A glutamate on a helix of the target, a metal-binding protein from Gammaproteobacteria, lay at the heart of this binding site, where a histidine, a tyrosine and a leucine from an antibody Fv gathered around it. All structures and effects described here came from computation, not from experiment.

Target sequence: MSSIHGHEVLQMMLDAGESFTTERLIAAIEKRFGHDARFHTCSASDMTAAALVEFLTERGKFIPLEAGFTTSASKICQH

Starting antibody: VH: QVQLVQSGAEVKKPGASVKVSCKAFGYTLTDRTMHWVRQAPGQGLEWVGWIFPSPDSTNYAQKFQGRVTMTRDTSISTAYMELSRLRSDDTAVYYCARYTFGKGLQIIWGQGTMVTVSS VL: DIQMTQSPSSVSASVGDRVTIACRASESIDDDLNWYQQRPGKAPQLLIYAASTLASGVPSRFSGSGSGTDFTLTINSLQPEDFATYYCQQIYSIEYTFGGGTKLEIK

Backbone model:
Amino acid sequence: MSSIHGHEVLQMMLDAGESFTTERLIAAIEKRFGHDARFHTCSASDMTAAALVEFLTERGKFIPLEAGFTTSASKICQH
Amino acid sequence: QVQLVQSGAEVKKPGASVKVSCKAFGYTLTDRTMHWVRQAPGQGLEWVGWIFPSPDSTNYAQKFQGRVTMTRDTSISTAYMELSRLRSDDTAVYYCARYTFGKGLQIIWGQGTMVTVSS
Amino acid sequence: DIQMTQSPSSVSASVGDRVTIACRASESIDDDLNWYQQRPGKAPQLLIYAASTLASGVPSRFSGSGSGTDFTLTINSLQPEDFATYYCQQIYSIEYTFGGGTKLEIK
């Protein structure tokens, strides 16, 4: 299985058009890409869905809402 | 209300090991990265590493590779950092830290654990 | 490994002043830069993440700017509680690194 870039997860969130909690996002990633999928960014590799969500959280890729979070197109890097 | 409470101060001789604990209170989720940061007296901050659960994975700063081991016990919401083959320049306050993401991003820090290495 | 250089190492200022602190990365880190405040004897506190986004609960007199290699923390209208040491940190690479710190002292 080839590794999936984290920006594909951000794009999935935009396409869904809804807010997420951490748990719902991990479930959506696993449903979309498979439970055993691995993820990378320009600076990190070999992440599980949960690790990727933590990685993106720490780097400010999510915009907080009252009951969850979203992302925006401006958070998706042109790497 | 989220808190991280660390184990108490330690005095060690060179060559010994120390294991610092960091217990989380008030969390509803246990699958979060725990970061460890140290600060020698009068000096700046230095990142030691992190541990992420499910499955457990770790990432350590190069200078600690082979001497540091980070572990966790999720049944008691506790993370550990063990540093072996201690030297005098390992004397520092060791902090655990964890990101929180509620109404925005913030970091919760433990109170710090002073580890003194002297002969 | 990415080195972070802060300047100045210390600065004296008065309540009400505007202070600017610089942080330079040895290579591009995009906007993966955090700023921290540390009061004496206390753990650090996150002020700014992603170079320019205020962390939860941080007053708007703090602001961050920059991307790539050159970053700035600005404190507008200093308050008594702002006298502390400030650190930048890159989290771009797999080995996170802090700057050396800038001590802000009351004049």

Residues are numbered sequentially along each chain, not by an antibody scheme. That glutamate, Glu58, formed a hydrogen bond with heavy-chain His35 and rested against heavy-chain Tyr99 and Leu105. One helical turn away, target Glu54 met heavy-chain Arg32, Thr33 and Phe52. Heavy-chain Phe101 covered a largely hydrophobic target patch of Thr57, Phe62, Pro64 and Phe69, while the light chain reached target Ser43, Arg59 and Gly60.

## Mutant 1: heavy-chain D31E+R32K

According to the prediction, heavy-chain D31E+R32K bound the target better than the starting antibody. In CDR-H1, Asp31 had only grazed target Glu54, whereas the longer Glu31 lay against target Ala50. Lys32 kept the salt bridge that Arg32 had made with Glu54. Neither swap could be credited alone, and both were carried forward as the working design.

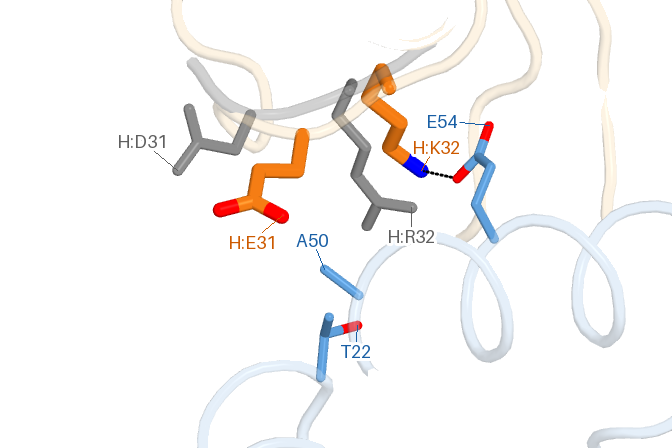
Heavy-chain D31E+R32K near target Thr22, Ala50 and Glu54, with old side chains in gray, new ones in orange and target residues in blue. The close-ups each come from a single predicted structure, whose polar contacts are dashed; the discussion ignores those that don't recur across predictions.

## Mutant 2: heavy-chain H35K + light-chain Y96D

Heavy-chain H35K + light-chain Y96D was one to drop, with far worse predicted binding. Lys35 turned the hydrogen bond with target Glu58 into a salt bridge, but Asp96 lost the tyrosine's hydrogen bond to target Arg59. Light-chain Ile91 gained contact with Glu58, while heavy-chain Thr33 and Phe52 lost their packing against target Glu54, and Phe52 also left Ala50. Charges that looked complementary seemed, together, to disturb the surrounding fit.

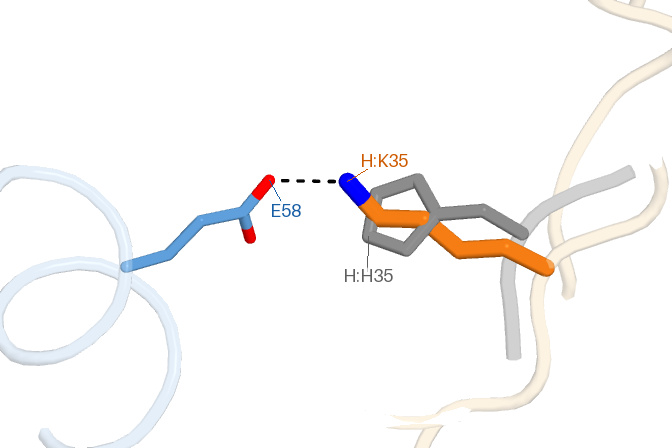
Heavy-chain H35K beside target Glu58.

## Mutant 3: heavy-chain L105Y

Heavy-chain L105Y was compared with the working design, and its computed binding was judged far worse. Leu105, in CDR-H3, had nestled against target Thr57 and Glu58. With tyrosine there, the complex could not be modelled reliably, so crowding by the larger ring was only a possible explanation.

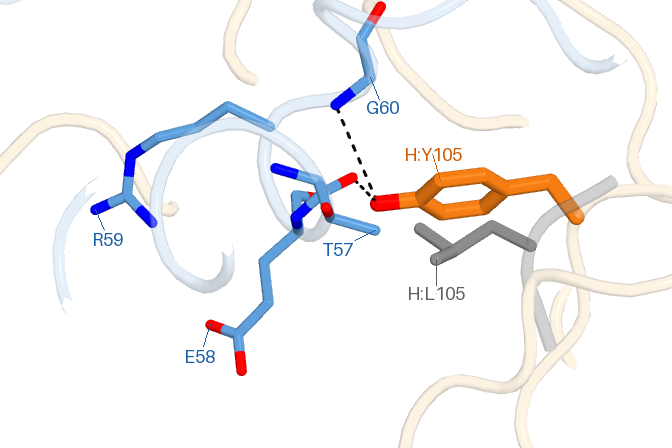
Heavy-chain L105Y with target Thr57, Glu58, Arg59 and Gly60.

## Mutant 4: heavy-chain T33R + light-chain D32P

Heavy-chain T33R + light-chain D32P was predicted to bind worse than the working design. Arg33 gave up threonine's backbone hydrogen bond with target Glu54, bonded instead to the backbone of target Ala51, and lay along Glu54 and Phe55. In CDR-L1, Pro32 pressed against target Arg59, which aspartate had only brushed. The new contacts did not explain the decline, and either swap could have been responsible.

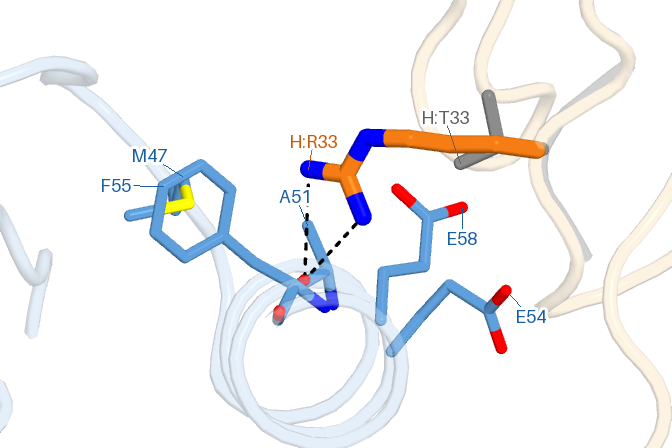
Heavy-chain T33R among target Met47, Ala51, Glu54, Phe55 and Glu58.

## Mutant 5: heavy-chain L105N

Heavy-chain L105N was discarded, as its modelled binding was far worse. Asparagine is close to leucine in size but polar, and again no trustworthy placement emerged. Taken with the tyrosine result, this suggested that the space beside target Thr57 and Glu58 suited a side chain both nonpolar and moderate in size.

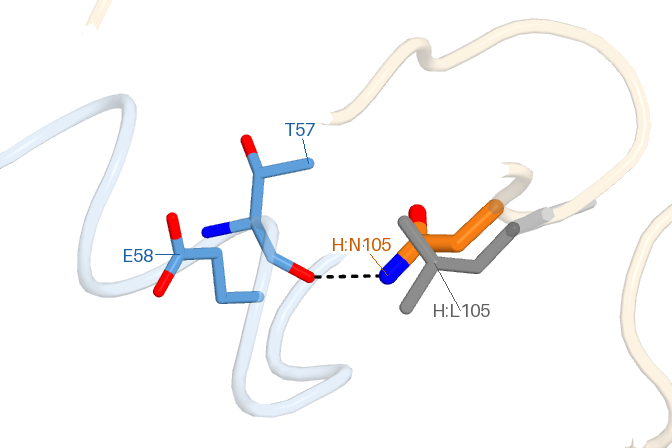
Heavy-chain L105N beside target Thr57 and Glu58.

## Mutant 6: heavy-chain L29I

Set against the working design, heavy-chain L29I was judged about equivalent in predicted binding. Neither isomer made lasting contact with the target from this CDR-H1 position. Heavy-chain Glu31 slipped off target Ala50 at no evident cost, hinting that this contact mattered little. Leu29 stayed.

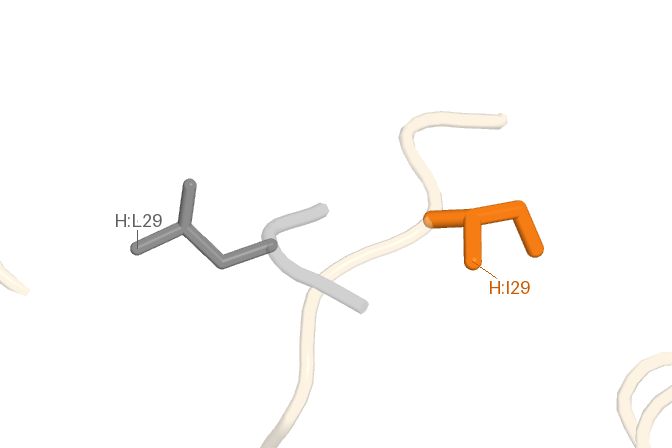
Heavy-chain L29I, with the old antibody laid onto the new pose and no target residue near enough to draw.

## Mutant 7: heavy-chain L29T+K32N

The prediction had heavy-chain L29T+K32N binding worse than the working design. Thr29 only skimmed target Glu23, and neutral Asn32 could not maintain the salt bridge with target Glu54. Heavy-chain Glu31, Phe52 and Leu105 lost their packing against target Ala50, Glu54 and Thr57, respectively. New contacts from light-chain Asp32 to target Arg59 and light-chain Ile91 to target Glu58 evidently did not compensate.

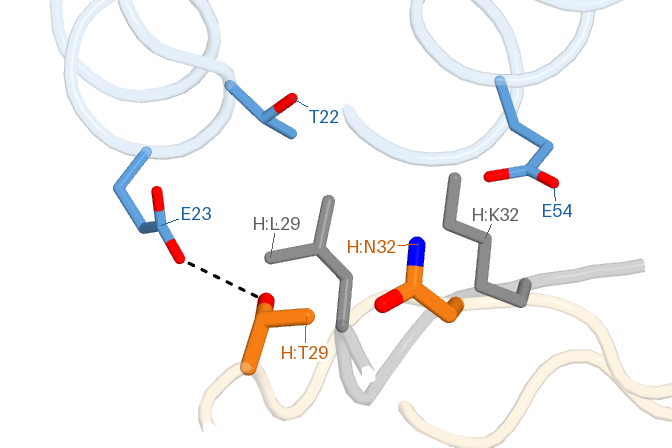
Heavy-chain L29T+K32N with target Thr22, Glu23 and Glu54.

## Mutant 8: heavy-chain K32N

Heavy-chain K32N alone was another to drop, with weaker binding expected. The short asparagine scarcely reached target Glu54, and heavy-chain Glu31 again left target Ala50. Isolating the swap showed that it was enough to cause a decline, most plausibly by removing the positive charge paired with Glu54.

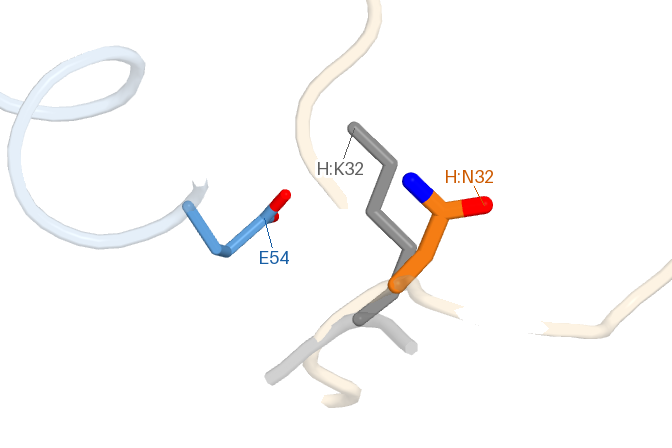
Heavy-chain K32N beside target Glu54.

## Mutant 9: heavy-chain E31H

Heavy-chain E31H was weighed against the working design, and its predicted binding came out better. The histidine ring kept the contact with target Ala50 and also reached Ile26. Added nonpolar contact might have helped, as might removing a negative charge near the target's acidic helix face. His31 joined the working design.

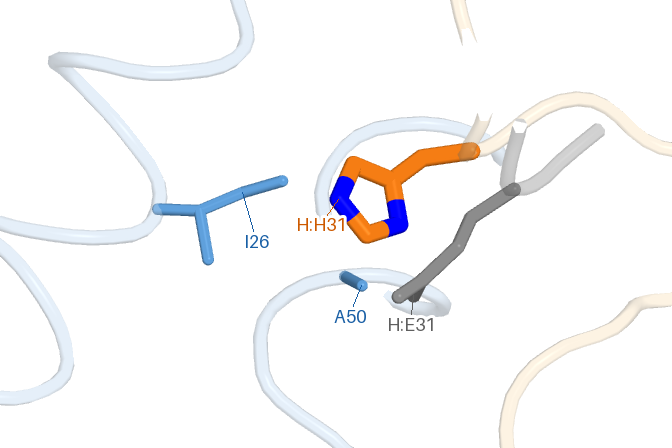
Heavy-chain E31H with target Ile26 and Ala50.

## Mutant 10: heavy-chain Y99L

According to the prediction, heavy-chain Y99L bound far worse than the working design. Leucine still touched target Glu58 from CDR-H3, but heavy-chain His35 lost its hydrogen bond to that residue, and heavy-chain Lys32 lost its salt bridge to target Glu54. Heavy-chain Thr33 traded packing for a new hydrogen bond with Glu54, and light-chain Ile91 gained contact with Glu58. The tyrosine probably helped hold the polar partners of both glutamates in register.

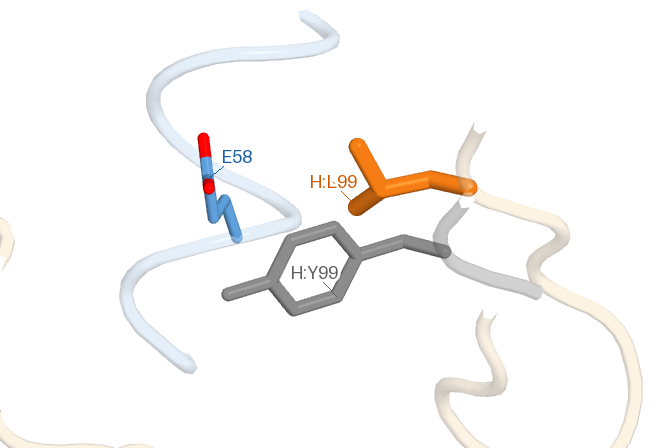
Heavy-chain Y99L beside target Glu58.

## Mutant 11: heavy-chain H31T

Heavy-chain H31T brought no real gain or loss in computed binding. Threonine kept the contact with target Ala50 but not Ile26. The earlier benefit of histidine therefore seemed to owe more to removing glutamate than to reaching Ile26. His31 was retained.

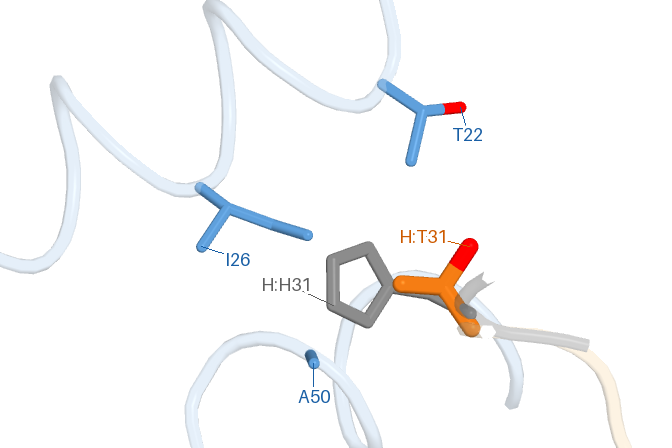
Heavy-chain H31T with target Thr22, Ile26 and Ala50.

## Mutant 12: heavy-chain T33F

Compared with the working design, heavy-chain T33F was judged better in modelled binding. Phenylalanine gave up the backbone hydrogen bond with target Glu54 but spread across Glu54, Phe55 and Glu58. A flat ring can cover both an aromatic neighbor and the carbon stems of glutamates, which likely outweighed the lost bond. The flexible, charged arginine tried here had also reached Phe55, though without packing against Glu58. Phe33 entered the working design.

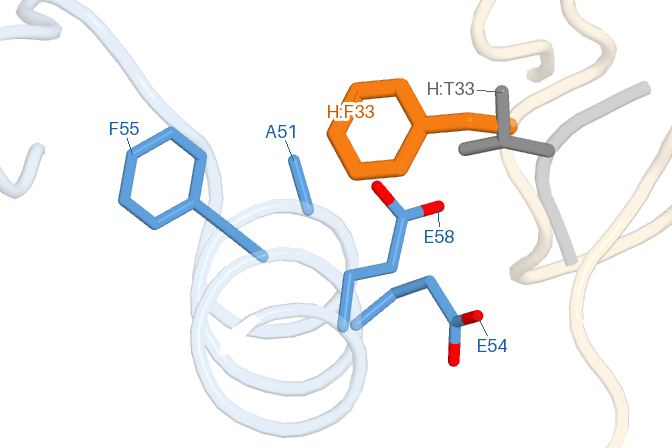
Heavy-chain T33F among target Ala51, Glu54, Phe55 and Glu58.

## Mutant 13: light-chain D30S

Light-chain D30S was predicted to bind much like the working design and was not adopted. Asp30, in CDR-L1, had made only glancing contact with Gln78 and His79 at the target's C-terminus. Serine made no stable contact, but there had apparently been little to lose.

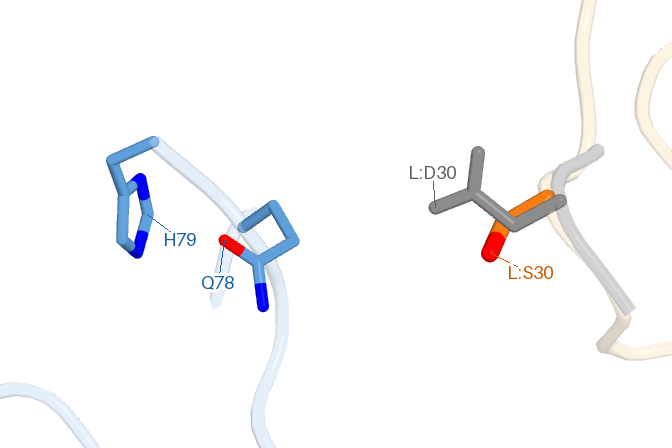
Light-chain D30S near target Gln78 and His79.

## Mutant 14: heavy-chain G104V

Heavy-chain G104V was rejected, with far worse binding predicted. Gly104 had lightly touched target Pro64, while valine found no lasting partner. Heavy-chain Lys103 now lay against target Pro64 and Glu66, and heavy-chain Phe101 lost its hold on target Thr57, Phe62 and Pro64. Glycine allows tight turns that branched valine resists, so the swap probably reshaped CDR-H3 and displaced the phenylalanine.

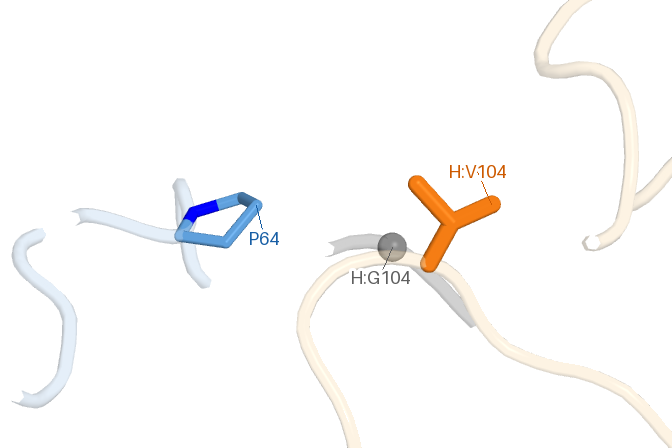
Heavy-chain G104V near target Pro64.

## Mutant 15: light-chain D30H

Light-chain D30H was assessed against the working design, and its computed binding was roughly equivalent. Histidine settled against target His79, yet the added contact brought no clear benefit. With aspartate, serine and histidine faring alike, this position appeared peripheral, and Asp30 stayed.

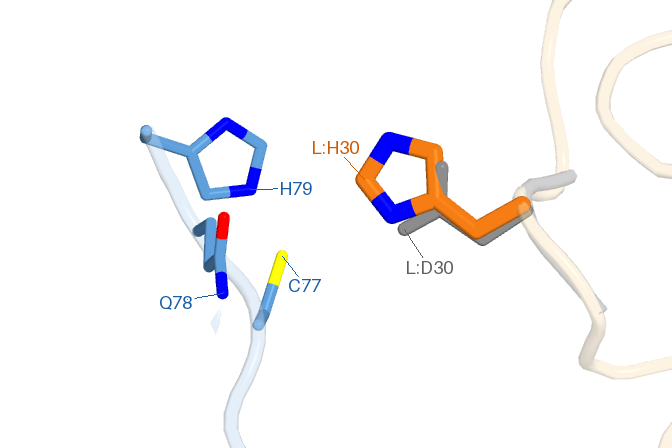
Light-chain D30H with target Cys77, Gln78 and His79.

## Mutant 16: light-chain I94T+Y96S

In the prediction, light-chain I94T+Y96S bound about as well as the working design, which was left unchanged. In CDR-L3, Thr94 grazed target Ser43 just as isoleucine had, while Ser96 lost the hydrogen bond to target Arg59. That bond thus looked dispensable here. The steep decline of the second mutant more likely reflected heavy-chain Lys35, the aspartate at light-chain position 96, or their combination.

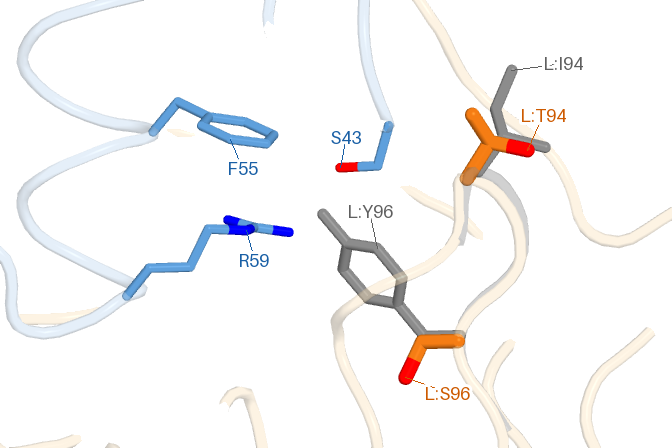
Light-chain I94T+Y96S with target Ser43, Phe55 and Arg59.

## The resulting design and the target's preferences

The best design overall was mutant 12, which differed from the start by heavy-chain D31H+R32K+T33F, all in CDR-H1. It was predicted to bind far better than the starting antibody, and its interface was modelled with confidence.

Final antibody: VH: QVQLVQSGAEVKKPGASVKVSCKAFGYTLTHKFMHWVRQAPGQGLEWVGWIFPSPDSTNYAQKFQGRVTMTRDTSISTAYMELSRLRSDDTAVYYCARYTFGKGLQIIWGQGTMVTVSS VL: DIQMTQSPSSVSASVGDRVTIACRASESIDDDLNWYQQRPGKAPQLLIYAASTLASGVPSRFSGSGSGTDFTLTINSLQPEDFATYYCQQIYSIEYTFGGGTKLEIK

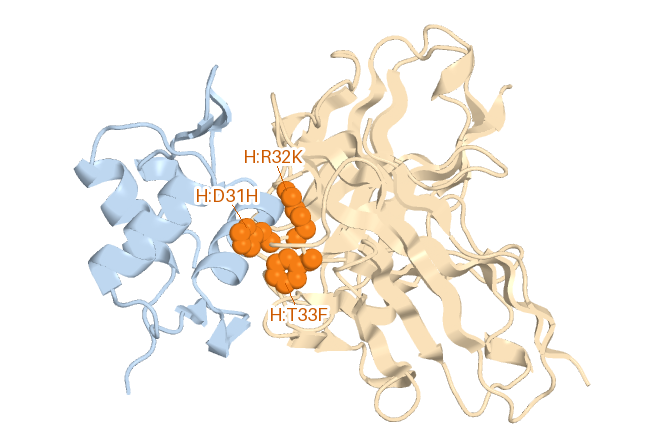
The whole final complex, with the target in pale blue, the antibody in pale orange and the side chains changed from the start as orange spheres.

The predictions favored a heavy chain that surrounded target Glu54 and Glu58 with both polar partners and close packing. That meant an uncharged histidine or threonine at position 31 beside target Ala50, a positive side chain at 32 paired with Glu54, and a phenylalanine at 33 lying across Glu54, Phe55 and Glu58. They also favored keeping heavy-chain His35, Tyr99 and Leu105 around Glu58, although His35 was never changed alone, and keeping Gly104, which appeared to let Phe101 cover the target's hydrophobic patch.

The heavy-chain changes to avoid were removing the charge at 32, exchanging the ring at 99 for leucine, adding a branched side chain at 104, and making 105 bulkier or polar. Introducing charges opposite target Glu58 and Arg59 together was also disfavored. Light-chain positions 30, 94 and 96 tolerated the uncharged polar swaps tried there, but offered no predicted gain.